# Side-chain changes in a minibinder against a helix-turn-helix domain protein

The target is a helix-turn-helix domain protein, and the sequence used here may represent just one domain of it.

Target sequence: MRKASENIRAILAENIRNFRHKKNFSQEELAEKCGLHRTYIGSVERGERNVTLSTLEVLASTLGVSVPELLSKDARP

The site on the target combines helical residues, including Ile8, Leu53, Pro68 and Leu71, with loops around Asn50 and from Ser72 onward. The binder is a 74-residue miniprotein with three helices and an acidic tail.

Starting binder: SAARARRRNDRIWRRLSRLADKYFGVKGKRRAAAAGMSEAETIAAYNRDFLKIIRRFRQENPGDDDHDDDADDE

A model of the two together, with the target as the first chain:
Amino acid sequence: MRKASENIRAILAENIRNFRHKKNFSQEELAEKCGLHRTYIGSVERGERNVTLSTLEVLASTLGVSVPELLSKDARP
Amino acid sequence: SAARARRRNDRIWRRLSRLADKYFGVKGKRRAAAAGMSEAETIAAYNRDFLKIIRRFRQENPGDDDHDDDADDE
Repeated sequence: MRKASENIRAILAENIRNFRHKKNFSQEELAEKCGLHRTYIGSVERGERNVTLSTLEVLASTLGVSVPELLSKDARP
Repeated sequence: SAARARRRNDRIWRRLSRLADKYFGVKGKRRAAAAGMSEAETIAAYNRDFLKIIRRFRQENPGDDDHDDDADDE
């Protein structure tokens, strides 16, 4: 089992949660704006999924950030 | 196929994980501090290298529409 992707999953999860809260979006509101289900957003925020690049781009656009910002350890608000 | 797409997605995530370690891991933080780099300068360098990785992967897979087949599970 490859360990490197688990660290980046945790970074993405934390950043999505932080930026979502900054926008005052619920998981359901974020999911609706992205065309995703709330449980999918929940699984991403638990570090359980490697999302696609297309999904990353939609998430970033919806949250008003760049894709690199979603994947930066120091992107805390 | 979905399996092929998943393997490509895993490969890009591994490269991105290594890039994150380069800039934000213990060694990367020590290197930045020794060079006198600000946090903003480090993030900018990471973003430049990040975008190069993304562009290269997209060029290598030009017909690959990056669709998450299981994005709508519920």

All structures and binding outcomes here are computed, and none of these binders has been made or assayed. Each trial alters the reference, meaning the best binder so far, and is compared with it.

## 1. Positions 17 and 74

Alanine in place of Ser17, with aspartate in place of Glu74, ranks about level with the starting design. In the binder's first helix, Ser17 hydrogen-bonds to the backbone of target Ala4 and rests against Ala4 and Ile8. Alanine loses the bond but keeps the packing, which suggests that the hydroxyl is dispensable. Binder residue 74 has no lasting target contact in either form, and neither change is kept.

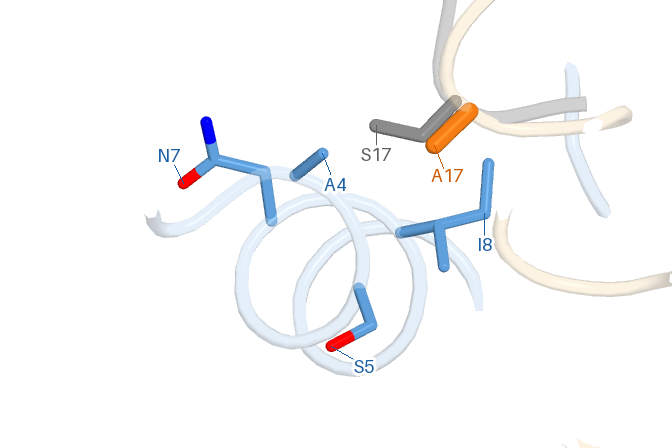
Alanine in place of Ser17 near target Ala4 and Ile8, with the old side chain gray, the new one orange and target residues blue. These views use one predicted model apiece and draw its polar contacts as dashes; the text counts only contacts that most of the models share.

## 2. Positions 68 and 74

Tyrosine in place of Asp68 and threonine in place of Glu74 bring no appreciable predicted gain or loss. Asp68, in the binder's tail, hydrogen-bonds to target Tyr40 and lies against Tyr40 and Thr52. The new tyrosine finds no stable partner, while binder Thr74 only grazes target Thr39. The lost contacts seem to contribute little, and the reference stands.

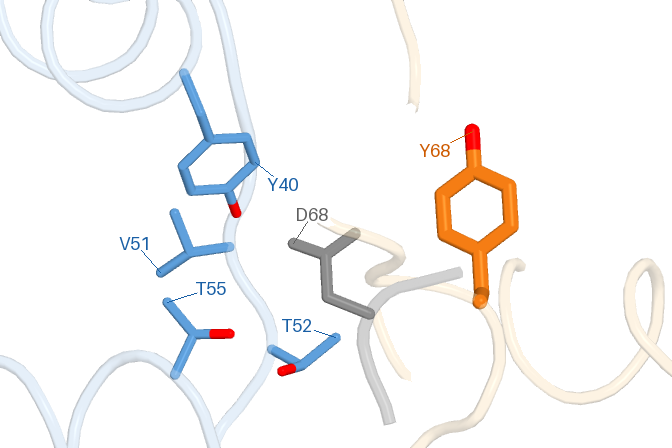
Tyrosine in place of Asp68, with target Tyr40, Thr52 and Thr55.

## 3. Positions 54 and 67

Valine in place of Ile54, together with alanine in place of His67, is predicted to be harmless. Valine is one carbon smaller than isoleucine but still reaches target Leu53 from the third helix, so this hydrophobic contact appears to tolerate some trimming. Binder residue 67 brushes target Thr52 before and after. The changes are not retained.

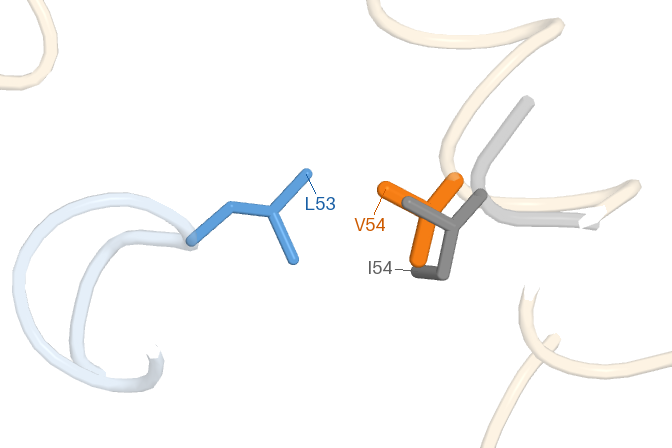
Valine in place of Ile54 beside target Leu53.

## 4. Position 66

With glutamine in place of Asp66, the ranking is essentially unchanged. This tail aspartate sits against target Thr52, Leu53 and Ser54 and hydrogen-bonds to the backbone of the last two, whereas glutamine only skims Thr52 and Ser54. Elsewhere, binder Ile43 gains contact with target Asp74, and binder Ser17 loses contact with target Ile8. The aspartate's bonds look well formed but are apparently not essential. The reference stays the same.

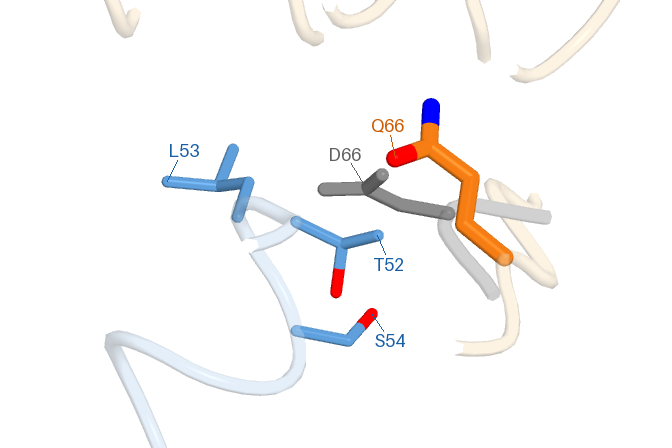
Glutamine in place of Asp66, with target Thr52, Leu53 and Ser54.

## 5. Positions 66 and 74

Alanine in place of Asp66 and aspartate in place of Glu74 score on a par with the reference. Ala66 makes only a hydrogen bond from its own backbone to target Thr52, and binder residue 74 remains unengaged. As with glutamine, removing the carboxylate at position 66 has no evident cost. Neither change is carried forward.

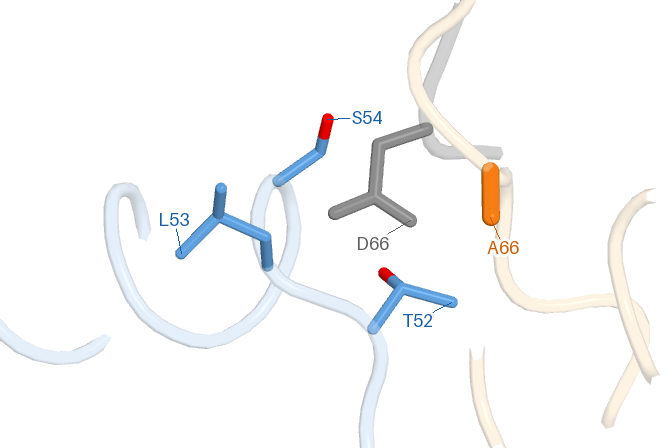
Alanine in place of Asp66, with target Thr52, Leu53 and Ser54.

## 6. Position 74

Aspartate in place of Glu74, on its own, is predicted to be neutral. The binder's last residue becomes shorter while keeping its charge, and neither version settles against the target. The starting design remains the reference.

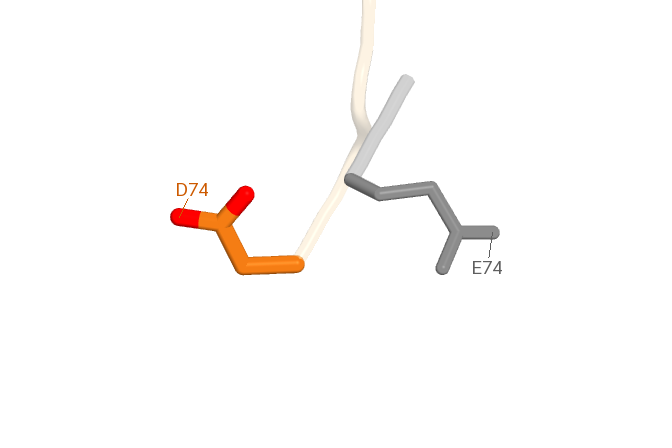
Aspartate in place of Glu74, with the old binder overlaid on the new pose and no target residue near enough to draw.

## 7. Position 20

Valine in place of Ala20 gives a large predicted gain. Alanine, in the first helix, scarcely reaches target Ile8, while valine packs against target Leu71. Binder Leu16 also comes into contact with that leucine, although binder Tyr46 loses its hydrogen bond to the Leu71 backbone. The branched side chain probably fills space that alanine leaves open, burying more of the target's hydrophobic surface. Because this is the only change, the gain belongs to Val20, and the variant becomes the reference.

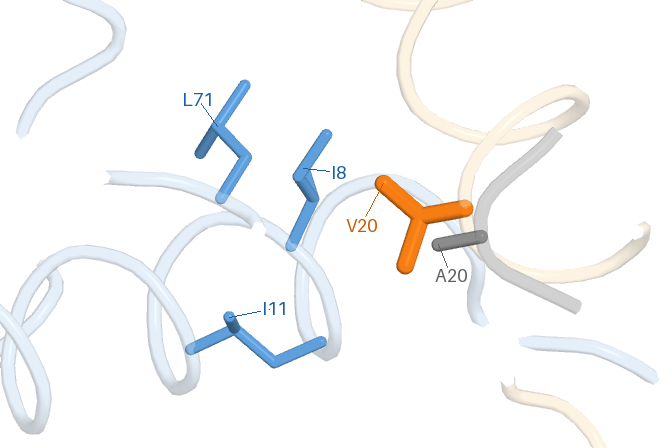
Valine in place of Ala20, with target Ile8, Ile11 and Leu71.

## 8. Positions 29 and 67

Glutamine in place of Lys29, paired with alanine in place of His67, ranks about the same as the reference. Position 29 lies in the binder's second helix and position 67 in its tail. Neither holds a persistent target contact before or after, which fits the outcome. Both changes are set aside.

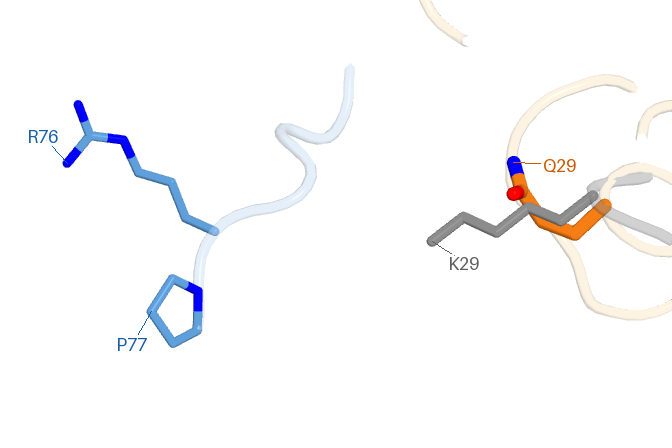
Glutamine in place of Lys29, with target Arg76 and Pro77.

## 9. Positions 46 and 70

Histidine in place of Tyr46 and methionine in place of Asp70 score below the reference. In that reference, Tyr46 projects from the third helix to lie against target Pro68 and Ser72 and hydrogen-bond to the Pro68 backbone. Histidine instead touches target Leu71 and bonds to Ser72, and binder Leu16 loses its contact with Leu71. In the tail, a glancing contact with target Tyr40 gives way to methionine packing against target Leu36 and His37. The smaller ring at position 46 may fit less well, but the two changes are not separated, and both are dropped.

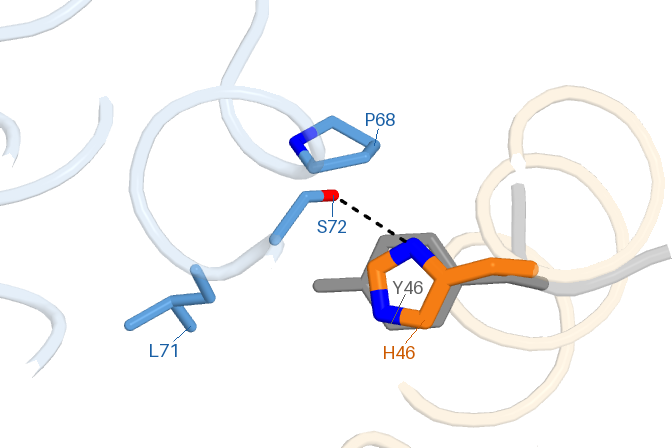
Histidine in place of Tyr46, with target Pro68, Leu71 and Ser72.

## 10. Positions 46 and 67

Phenylalanine in place of Tyr46, with aspartate in place of His67, produces a large predicted loss. Phenylalanine rests on target Pro68 and Leu71 but has no hydroxyl to offer the backbone, and binder Leu16 again parts from target Leu71. Binder Asp67 makes only a faint new contact with target Thr52. Both replacements of Tyr46 suggest that this spot suits a ring with a hydrogen-bonding tip at tyrosine's reach, although the added charge in an already acidic tail could also matter. The reference is unchanged.

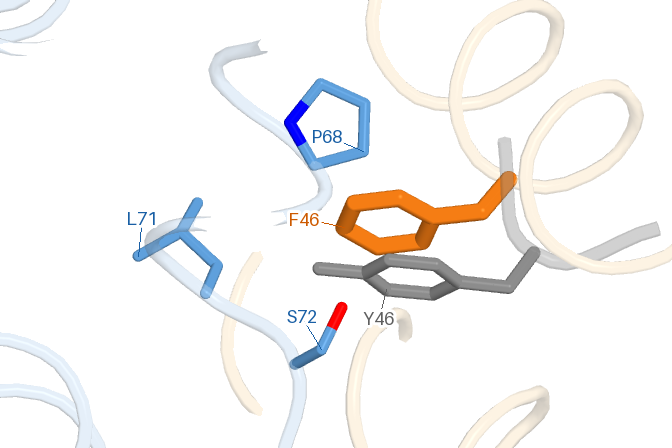
Phenylalanine in place of Tyr46, with target Pro68, Leu71 and Ser72.

## 11. Positions 9 and 13

With valine in place of Asn9 and isoleucine in place of Trp13, the design ranks far lower. In the first helix, Asn9 hydrogen-bonds to the backbone of target Asn50 and Val51. Trp13 also bonds to the Val51 backbone, while its ring nestles among target Ile8, Asn50, Val51, Leu56 and Leu71. Neither new side chain can form hydrogen bonds, and isoleucine is much smaller than tryptophan. These are plausible causes, but the variant cannot be placed reliably on the target, so its contacts are unknown. It is discarded.

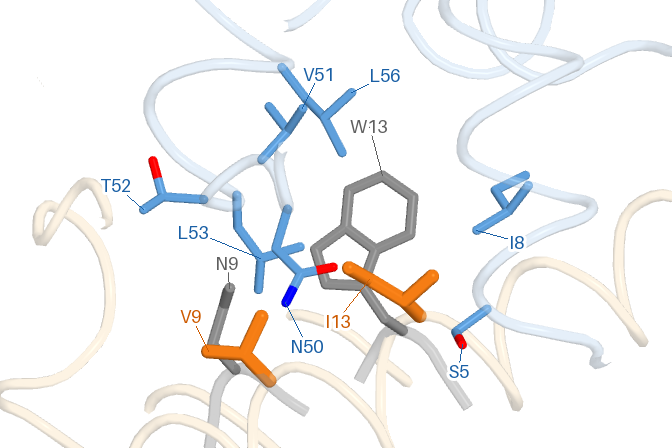
Isoleucine in place of Trp13 and valine in place of Asn9, with target Ile8, Asn50, Val51 and Leu56.

## 12. Positions 17 and 43

Alanine in place of Ser17 and leucine in place of Ile43 are together predicted to be helpful. Ala17 again keeps the packing against target Ala4 and Ile8 without the hydrogen bond. In the third helix, Leu43 reaches target Ala75, whereas isoleucine has no regular partner. Binder Lys29 also gains a hydrogen bond to the backbone of target Asp74, and binder Glu39 now meets target Ala75 and Arg76.

Closer engagement of the target's terminal loop may explain the gain. The neutral result with Ala17 in trial 1 hints at a role for Leu43, but that trial uses a different reference and leucine is not tried alone. Both changes enter the reference.

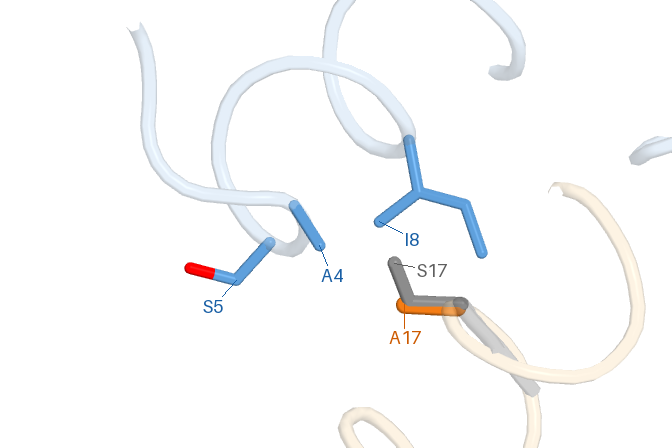
Alanine in place of Ser17, with target Ala4, Ser5 and Ile8.

## 13. Positions 13 and 39

Arginine in place of Trp13, along with lysine in place of Glu39, is predicted to be very harmful. Of tryptophan's target partners, arginine retains only Asn50. The binder shifts, its Asn9 loses the bonds to the target backbone, and its Leu16 leaves target Leu71. Binder Lys39 exchanges contacts with target Ala75 and Arg76 for one with Asp74, whose charge should suit it. A flexible, charged arginine on a largely hydrophobic patch is therefore the likelier cause, though it is not isolated. Neither change is kept.

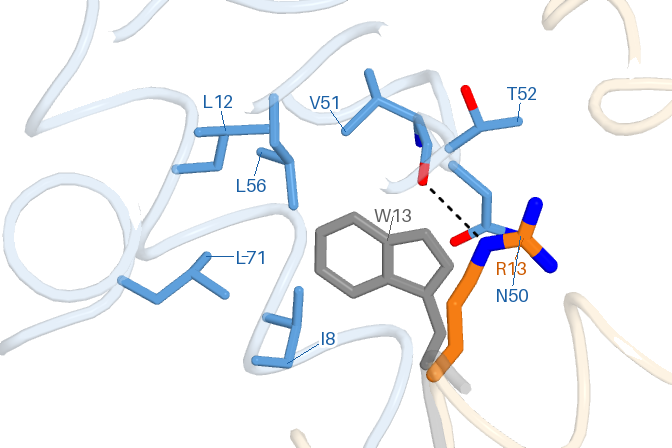
Arginine in place of Trp13, with target Ile8, Asn50, Val51, Leu56 and Leu71.

## 14. Positions 12 and 57

Leucine in place of Ile12 and histidine in place of Phe57 score above the reference. Residue 12, in the first helix, stays at the fringe of target Leu53, and either ring at position 57, in the third helix, lies against that same leucine. Binder Asp68 loses its packing with target Tyr40. These contacts do not explain the gain, and neither change can be credited alone. The pair is carried forward.

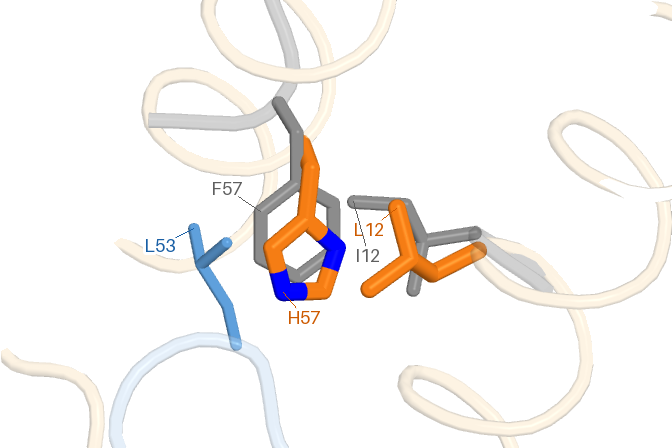
Histidine in place of Phe57 and leucine in place of Ile12, with target Leu53.

## 15. Positions 39 and 68

Alanine in place of Glu39 and phenylalanine in place of Asp68 leave the ranking much as it is. In the third helix, alanine removes a negative charge close to target Asp74 and preserves contact with target Ala75 and Arg76. In the tail, phenylalanine gives up marginal contacts with target Thr52 and Thr55. Unless the two effects cancel, the repulsion between the acids seems mild. The reference is retained.

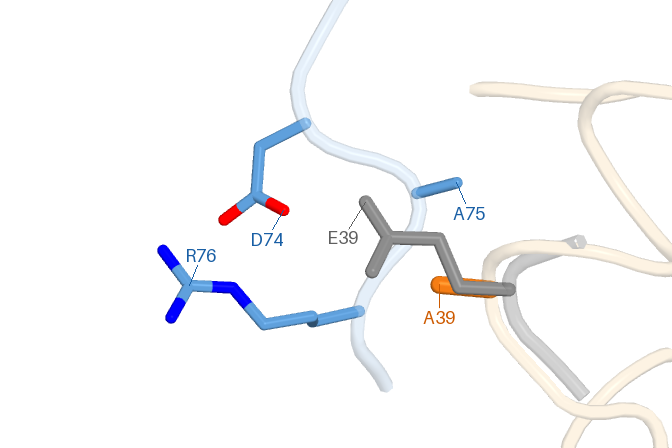
Alanine in place of Glu39, with target Asp74, Ala75 and Arg76.

## 16. Positions 27 and 29

Aspartate in place of Lys27 and glutamine in place of Lys29 result in a predicted loss. Both sit in the second helix, where residue 27 has no sustained target contact in either form. Lys29 hydrogen-bonds to the backbone of target Asp74 and leans on Ala75. Glutamine does neither, and binder Phe24 and Leu43 also lose touch with target Ala75.

The same glutamine is tolerated in trial 8, where Lys29 has no partner, so the lysine may matter only once it engages this loop. The charge reversal at position 27 could contribute too. Both changes are dropped.

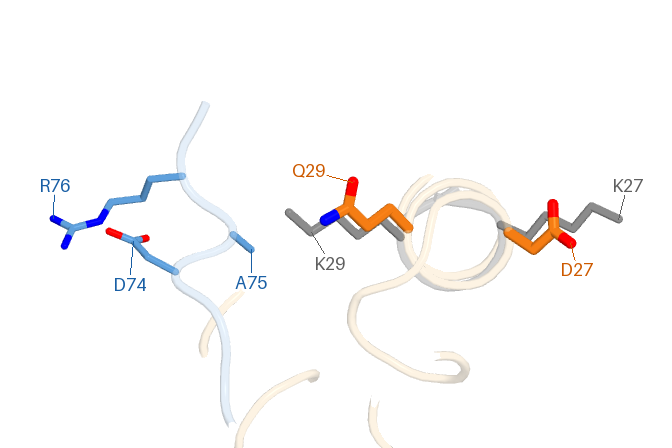
Glutamine in place of Lys29 and aspartate in place of Lys27, with target Asp74, Ala75 and Arg76.

## The final design and what the predictions favor

The best design overall comes from trial 14 and carries Leu12, Ala17, Val20, Leu43 and His57. It ranks far higher than the start, and its interface is predicted with confidence.

Final binder: SAARARRRNDRLWRRLARLVDKYFGVKGKRRAAAAGMSEAETLAAYNRDFLKIIRRHRQENPGDDDHDDDADDE

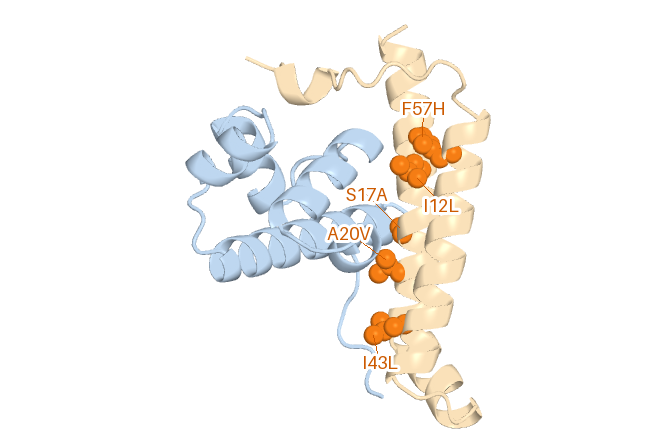
The final complex, with the target pale blue, the binder pale orange and side chains that differ from the start as orange spheres.

The predictions favor a binder that covers the hydrophobic surface around target Ile8 and Leu71 and hydrogen-bonds to the backbone beside it. In the binder's first helix, this means a large aromatic donor, tryptophan, at position 13 and a polar asparagine at 9. Leu16 and a compact, branched valine at 20 extend the nonpolar face, with that valine resting on target Ile8 in the final model. A small side chain suffices at 17.

In the third helix, the preferred designs keep tyrosine at 46 to pack against and bond to target Pro68, with Phe50 covering target Val67, Pro68 and Leu71. Isoleucine or valine at 54 and a ring at 57 meet target Leu53, and binder Arg58 forms a salt bridge with target Glu57. The roles of binder Leu16, Phe50 and Arg58 rest on modelled contacts alone. At the target's terminal loop, the favored arrangement has leucine at binder position 43 and lysine at 29.

The predictions argue against designs that put an aliphatic or charged residue at 13, lose the amide at 9, use histidine or phenylalanine at 46, or remove the second helix's Lys27 and Lys29 once the loop is engaged, although each warning comes from paired changes. They offer little reason to build contacts from the acidic tail, and instead favor close packing and hydrogen bonds to the target backbone from the binder's helices.